# Side-chain substitutions in a minibinder against a Deinococcus DUF2171 protein

The target is a DUF2171 domain-containing protein from Deinococcus: MNEIAQDMPIFCADGVQHGAVVEVDREYIRMRLPDDNRDHFVPLSAVARVDGAVHLNLSHHDLLATL

The starting design is a 94-residue minibinder: SFKNELKKLLKRTKKKIKKILKNDPEKANEYIKMVEKAIEAAMNLDYSKVVDLMKEVLDKIYGIDDEKIGRKMLIAITMVKFKLMDLLKEEANQ

Backbone model:
């Protein structure tokens, strides 16, 4: 299944898991983080592929610098 | 070019902020000025300053009491931050 769905894990380009999908829209994903109850958004342009999980085109370090 | 992309990004961002905060133009101008500083830092390839300034913008947005306005601002500024970091990465690879 190649559609982005609620609760899919989110993986960074370096294989590190960081959060899961809460909500998806045309332009962004709203994500749930393990230790942060604030809303975080990632644009769909940052998604490299979807295969039951969301794989971002950013390393974990770059994602944290951008969130 | 890199500088032209940054100028286009700033123009789009100003328009978006003014739309979201149309009923509070003084507040809109505050956010616009903060984003202008971040884009100026990007023009100087000052990566750590861009990260710090955009974090400051996002931290201020988390303080907005109106949930609908806060969500719209958070989405808009997050998209700007991701595009800005993409442009910096592309320029570094030239």
């Amino acid at each position: 299944m190649n559609e982005i769905a609620q609760d899919m894990p989110i993986f960074c380009a370096d294989g590190v898991q960081h959060g899961a999908v809460v909500e998806v829209d045309r332009e962004y994903i709203r994500m749930r983080l393990p230790d942060d109850n604030r809303d975080h958004f990632v644009p769909l342009s940052a998604v490299a592929r979807v295969d039951g999980a969301v794989h971002l085109n950013l390393s974990h370090h770059d994602l944290l610098a951008t969130l | 070019s890199f500088k032209n992309e940054l100028k286009k990004l700033l123009k789009r961002t100003k328009k978006k902020i003014k739309k979201i905060l149309k009923n509070d133009p003084e507040k809109a101008n505050e956010y616009i000025k903060m984003v202008e500083k971040a884009i100026e830092a990007a023009m100087n390839l000052d990566y750590s300053k861009v990260v710090d300034l955009m974090k400051e913008v996002l931290d201020k947005i988390y303080g907005i009491d109106d949930e609908k306005i806060g969500r719209k601002m958070l989405i808009a500024i997050t998209m700007v931050k991701f595009k800005l970091m993409d442009l910096l990465k592309e320029e570094a690879n030239q």

The site combines target strand residues, including Glu23, Tyr28 and Phe41 to Pro43, with the loop residues Arg38 and Asp39 and a C-terminal helix leading to Leu67. Binder helix 4 lies across the strands and reaches the C-terminal helix, while helix 3 meets the loop. All structures described here, and every gain, loss or lack of change, are estimated by computation rather than measured. Each mutant is made from, and compared with, the best design so far, called the working design.

## Mutant 1: T78S and K81A

Together, T78S and K81A are predicted to boost binding greatly. Both lie in helix 4, where Ser78 keeps the contact that threonine makes with target Phe41. Lys81 hydrogen-bonds to the backbone of target Ala65, Thr66 and Leu67, whereas alanine only grazes Thr66. Meanwhile, binder Lys55 gains hydrogen bonds to the backbone of target Leu64 and Leu67 and rests against Ala65, and binder Met79 loses contact with target Tyr28.

A smaller residue at 81 may let the target's C-terminus settle against helix 3, although neither substitution is tested alone. Both enter the working design.

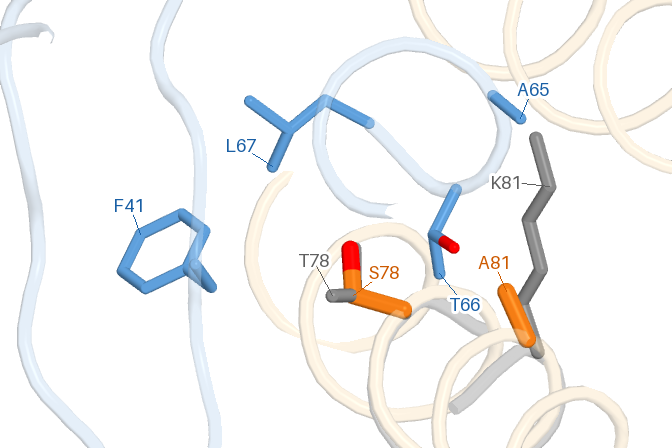
T78S and K81A, with old side chains in gray, new ones in orange, and target Phe41, Ala65, Thr66 and Leu67 in blue. Throughout, dashed lines are the polar contacts of just the one model drawn; a bond that most other predictions lack is treated as absent in the text.

## Mutant 2: K89I

With K89I, predicted affinity falls sharply. Lys89, in helix 4, only brushes target Leu58, while isoleucine sits against target Ser59. The binder shifts, and despite some new packing elsewhere, its Lys55 loses contact with target Leu64 and Ala65. This rearrangement may cost more than the added nonpolar contact returns.

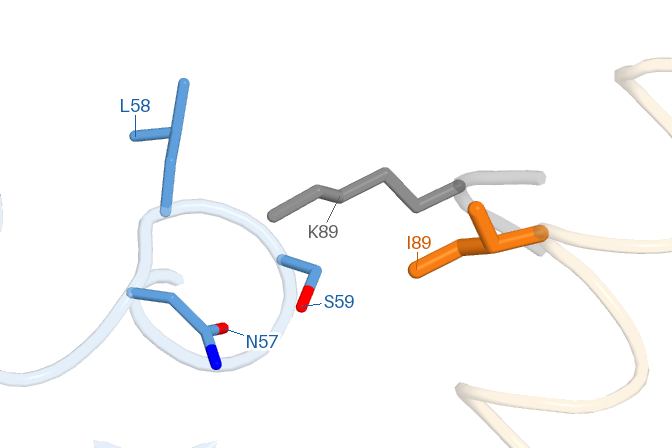
K89I beside target Asn57, Leu58 and Ser59.

## Mutant 3: K55F

The K55F mutant is expected to be a much weaker binder. In helix 3, Lys55 donates hydrogen bonds to the backbone of target Leu64 and Leu67, which a phenyl ring cannot do. The mutant cannot be placed reliably on the target, so this explanation is inferred from the lysine's contacts alone.

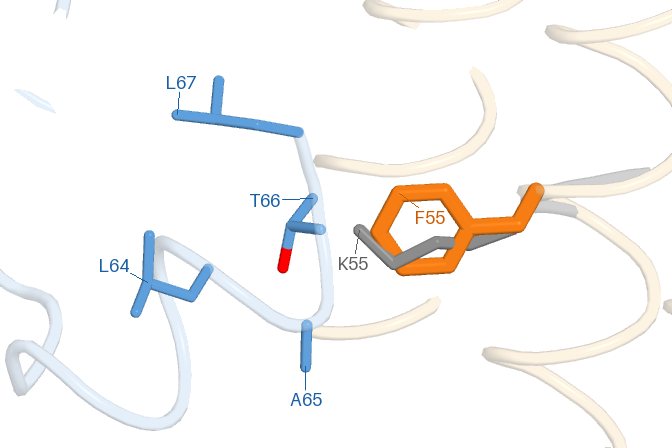
K55F overlaid on the working design's pose, with target Leu64 to Leu67.

## Mutant 4: V51G

V51G leaves predicted binding about the same. Val51, in helix 3, rests against target Ala65, and glycine keeps no lasting contact. This small nonpolar contact appears dispensable, but its removal brings no advantage and valine stays.

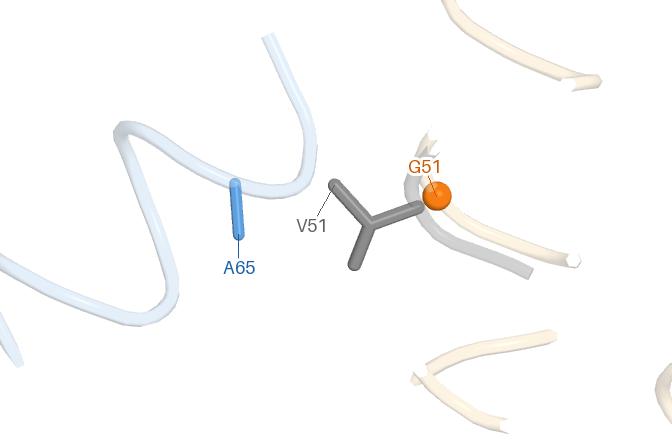
V51G near target Ala65.

## Mutant 5: I75L

Predicted binding is far weaker with I75L. Ile75, in helix 4, lies against the aromatic target residues Tyr28 and Phe41, and with leucine no dependable complex emerges. The two side chains are equal in size but branch at different carbons, suggesting that this surface requires a particular shape as well as hydrophobicity.

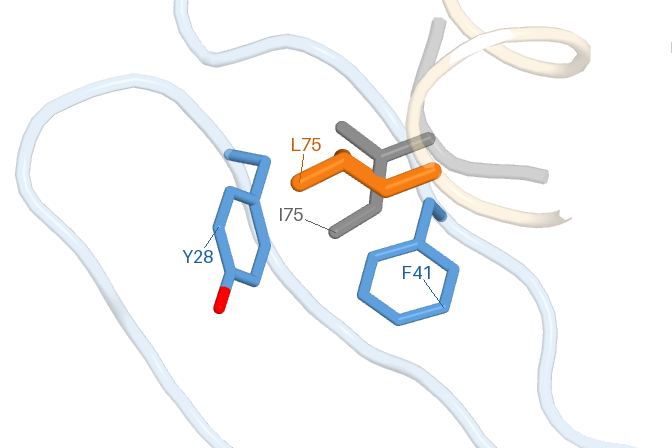
I75L with target Tyr28 and Phe41.

## Mutant 6: F82V

F82V is predicted to diminish binding severely. From helix 4, Phe82 fills a largely nonpolar pocket formed by target Val42, Pro43, Ala46, Leu58, Leu63, Thr66 and Leu67. Valine is probably too short to span it, and the mutant's position on the target becomes uncertain.

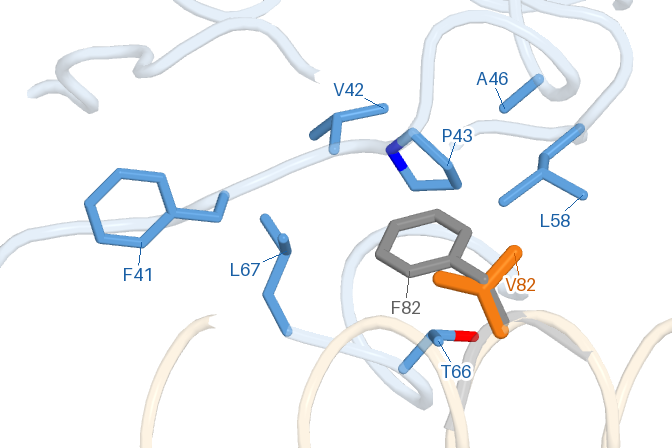
F82V superimposed on the working design's pose, among target Phe41, Val42, Pro43, Ala46, Leu58, Thr66 and Leu67.

## Mutant 7: I75L and M79V

The mutant combining I75L and M79V is predicted to bind far worse. In the working design, Met79 lies a helical turn beyond Ile75 and covers target Phe41 and Pro43. The double mutant has no well-defined placement. Since I75L alone already causes a large loss, the effect of M79V cannot be separated, beyond its failure to compensate.

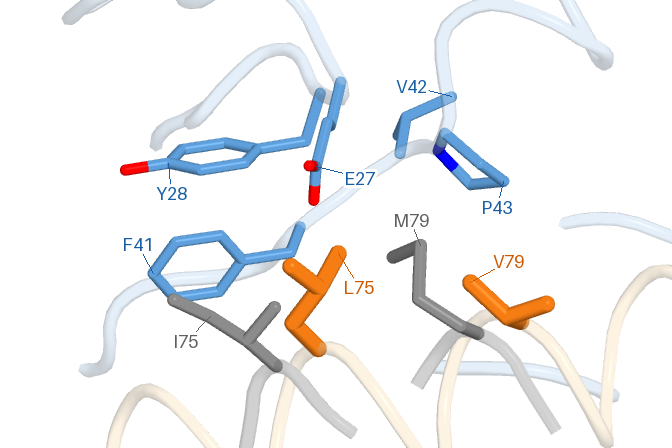
I75L and M79V with target Glu27, Tyr28, Phe41, Val42 and Pro43.

## Mutant 8: A81L

Predicted affinity falls steeply with A81L. Leucine presses against target Thr66, which alanine scarcely reaches. Binder Lys55 also gains a hydrogen bond to the backbone of target Ala65, and binder Met79 regains target Tyr28. These added contacts do not explain the loss, though the outcome fits a preference for a small residue at 81.

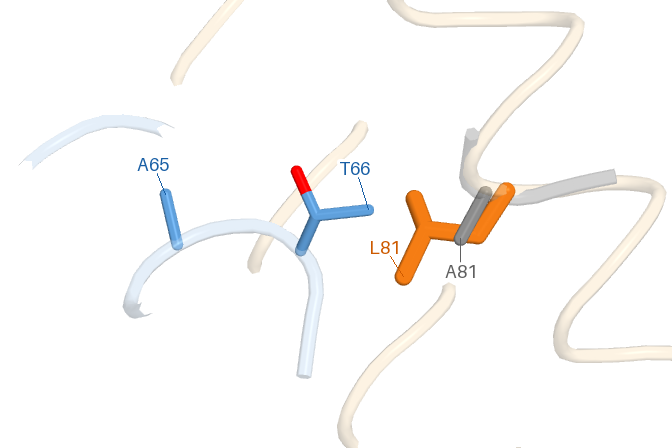
A81L next to target Ala65 and Thr66.

## Mutant 9: Y62N

Y62N makes predicted binding much weaker. Tyr62, in helix 3, lies along target Arg38 and hydrogen-bonds to the backbone of Asp39. Asparagine can also form hydrogen bonds, but probably lacks the reach and broad face needed here, and no reliable bound arrangement is found.

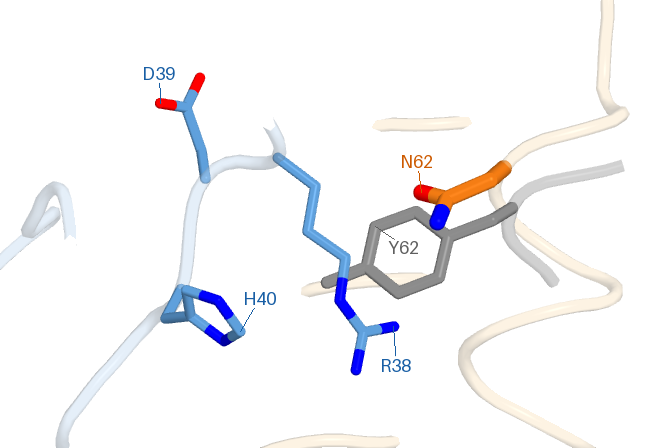
Y62N facing target Arg38, Asp39 and His40.

## Mutant 10: M43K

Predicted affinity is essentially unchanged by M43K. Neither methionine nor lysine at this helix 2 position makes persistent contact with the target, which probably explains why the added charge is tolerated. The substitution is not retained.

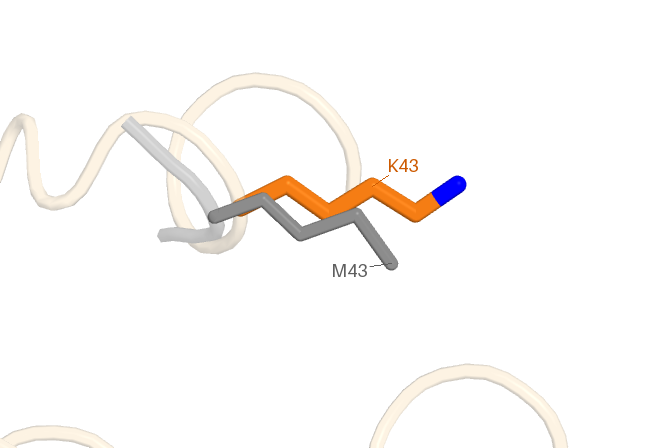
M43K, with no target residue near enough to be drawn.

## Mutant 11: Y62D

The Y62D mutant is expected to be a far weaker binder. The new aspartate forms a salt bridge with target Arg38, but gives up the ring's packing and the hydrogen bond to target Asp39. Binder Phe82 also loses contact with target Ala46. A complementary charge seems a poor replacement for what tyrosine supplies.

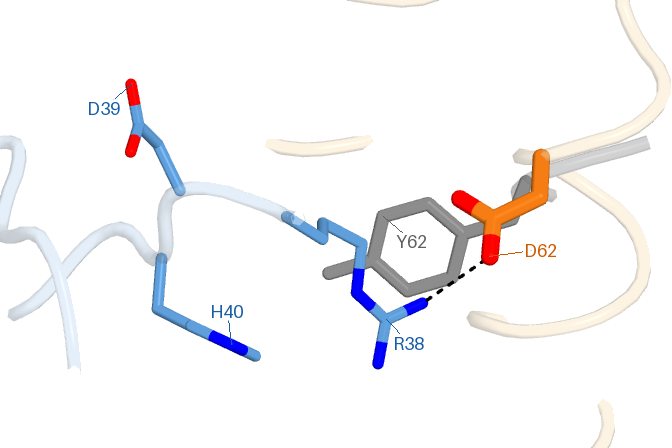
Y62D alongside target Arg38, Asp39 and His40.

## Mutant 12: K55R

With K55R, the design is predicted to bind about as well as before. Arginine keeps the hydrogen bonds to the backbone of target Leu64 and Leu67, and exchanges packing against Ala65 for a bond to its backbone. Either long, positively charged donor appears to suit this position, and lysine is kept.

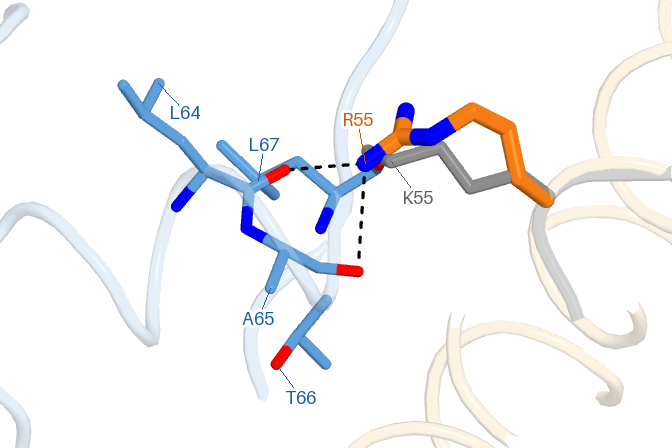
K55R with target Leu64, Ala65, Thr66 and Leu67.

## Mutant 13: Y62R

Y62R is predicted to diminish binding greatly. Like tyrosine, arginine lies against target Arg38 and hydrogen-bonds to the backbone of Asp39, but it brings a positive charge close to that of Arg38. Repulsion plausibly outweighs the preserved contacts.

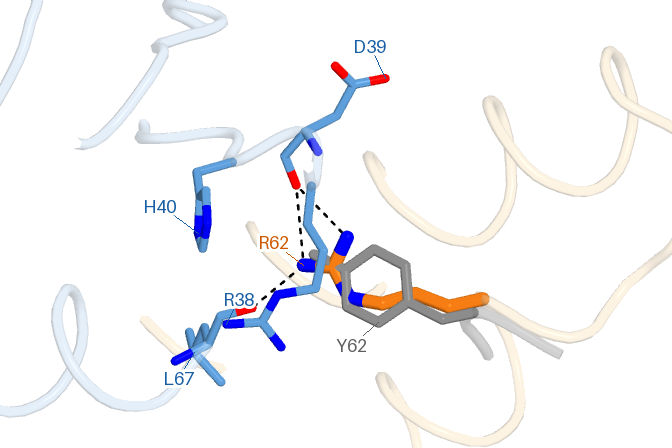
Y62R with target Arg38, Asp39, His40 and Leu67.

## Mutant 14: Y47N and R71Y

Predicted binding is weaker when Y47N and R71Y are combined. In helix 3, Asn47 loses the tyrosine's hydrogen bond to target Asp62. In helix 4, Tyr71 still meets target Phe41 and removes a like charge near Arg30, but forfeits the arginine's salt bridge with Glu23 and hydrogen bond to Tyr28. Elsewhere, binder Met79 gains target Tyr28 and binder Phe82 loses target Ala46. The lost polar contacts are a likely cause, although neither substitution can be singled out.

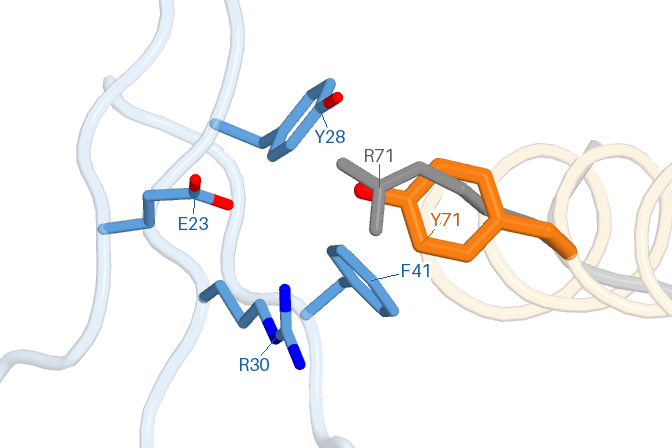
R71Y among target Glu23, Tyr28, Arg30 and Phe41.

## Mutant 15: V51A

V51A has little effect on predicted affinity. Alanine only skims target Ala65, against which valine sits more fully. Together with V51G, this suggests that side-chain packing at 51 contributes little, and the working design is unchanged.

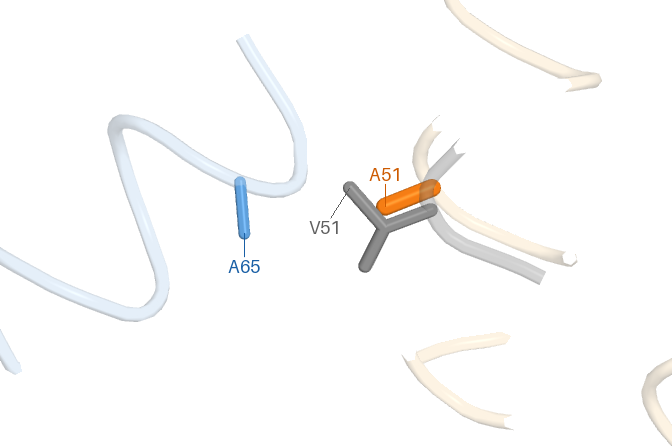
V51A beside target Ala65.

## Mutant 16: Y62L

The Y62L mutant is predicted to bind much worse. Leucine offers nonpolar surface to target Arg38 but no side-chain hydrogen bond to Asp39, and the modelled complex is uncertain. Read alongside the asparagine, aspartate and arginine mutants, this points to a need for tyrosine's combination of a flat, uncharged ring and a far-reaching hydroxyl.

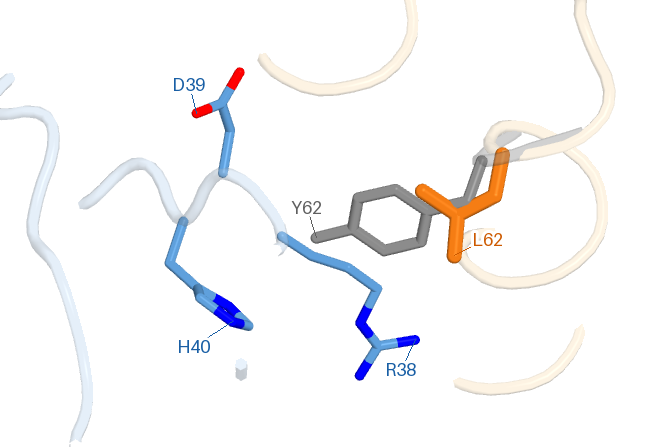
Y62L laid over the working design's pose, with target Arg38, Asp39 and His40.

## Mutant 17: A81E and K89R

With A81E and K89R together, predicted affinity falls heavily. Binder Ala81 and Lys89 make only glancing contact with target Thr66 and Leu58, respectively, and the mutant yields no trustworthy placement. Glutamate may bring unwelcome bulk and negative charge near the target's C-terminal carbonyls, but a contribution from Arg89 cannot be excluded.

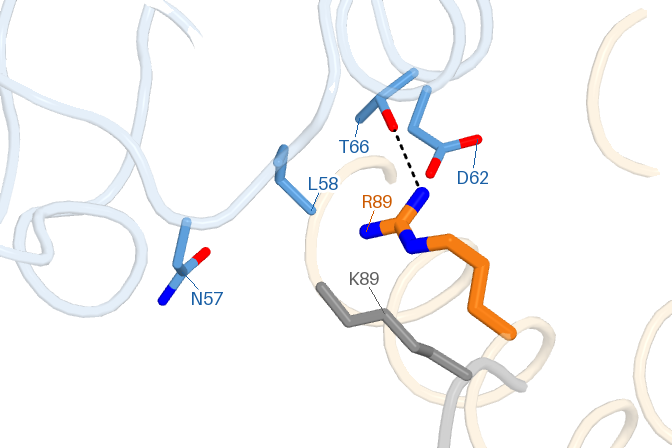
K89R near target Asn57, Leu58, Asp62 and Thr66.

## Mutant 18: L58K

The L58K mutant is expected to be a stronger binder. Binder Leu58, in helix 3, hardly reaches target Thr66 and Leu67. Lysine hydrogen-bonds to the backbone of Thr66 and lies against Leu67. Its amino group probably suits the exposed carbonyls at the end of the target helix, while its methylene chain supplies packing. The substitution is carried forward.

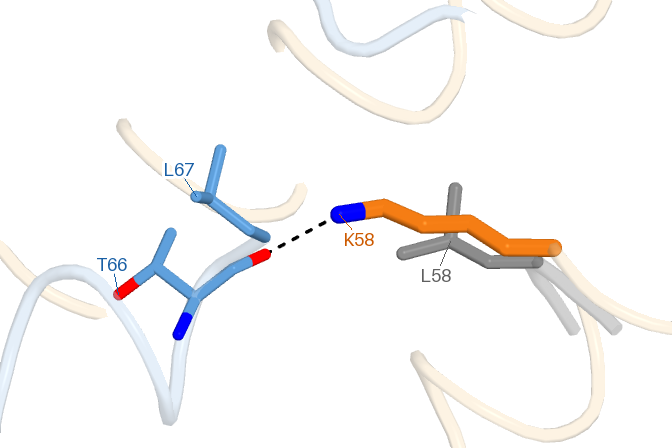
L58K with target Thr66 and Leu67.

## The design with L58K, T78S and K81A

Mutant 18 is the best design overall and is predicted to bind far better than the starting design. Its sequence is: SFKNELKKLLKRTKKKIKKILKNDPEKANEYIKMVEKAIEAAMNLDYSKVVDLMKEVKDKIYGIDDEKIGRKMLIAISMVAFKLMDLLKEEANQ

Its interface is modelled with confidence and, as at the start, includes salt bridges from binder Asp59 to target Arg38 and from binder Lys89 to target Asp62.

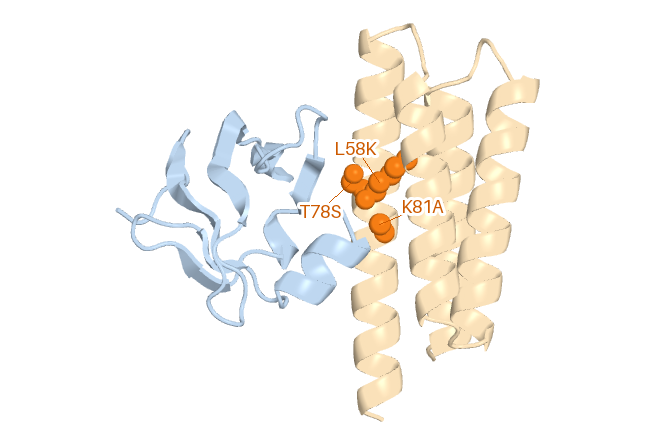
The whole final complex, with the target in pale blue, the binder in pale orange, and the side chains from L58K, T78S and K81A as orange spheres.

## What the predictions favor

The predictions favor a closely fitted nonpolar core on binder helix 4, with a large aromatic residue at 82 in the pocket between the target's strand and C-terminal helix, and isoleucine at 75 against target Tyr28 and Phe41. Binder Leu74, Ser78 and Met79 also cover Phe41, though their individual contributions are unresolved. Position 81 fares best with a small side chain.

On helix 3, the preferred residues are tyrosine at 62, facing target Arg38 and Asp39, and long, positive hydrogen-bond donors facing the target's C-terminal backbone: lysine or arginine at 55 and lysine at 58. Keeping binder Tyr47 and Arg71 is favored, on evidence that applies only to the pair. Binder positions 43 and 51 tolerate the substitutions tried.

The changes to avoid in the binder are shrinking Phe82, altering the branching of Ile75, adding bulk at 81, replacing Tyr62, and putting hydrophobic residues in place of Lys55 or Lys89. At this site, a new contact or salt bridge does not by itself imply stronger predicted binding.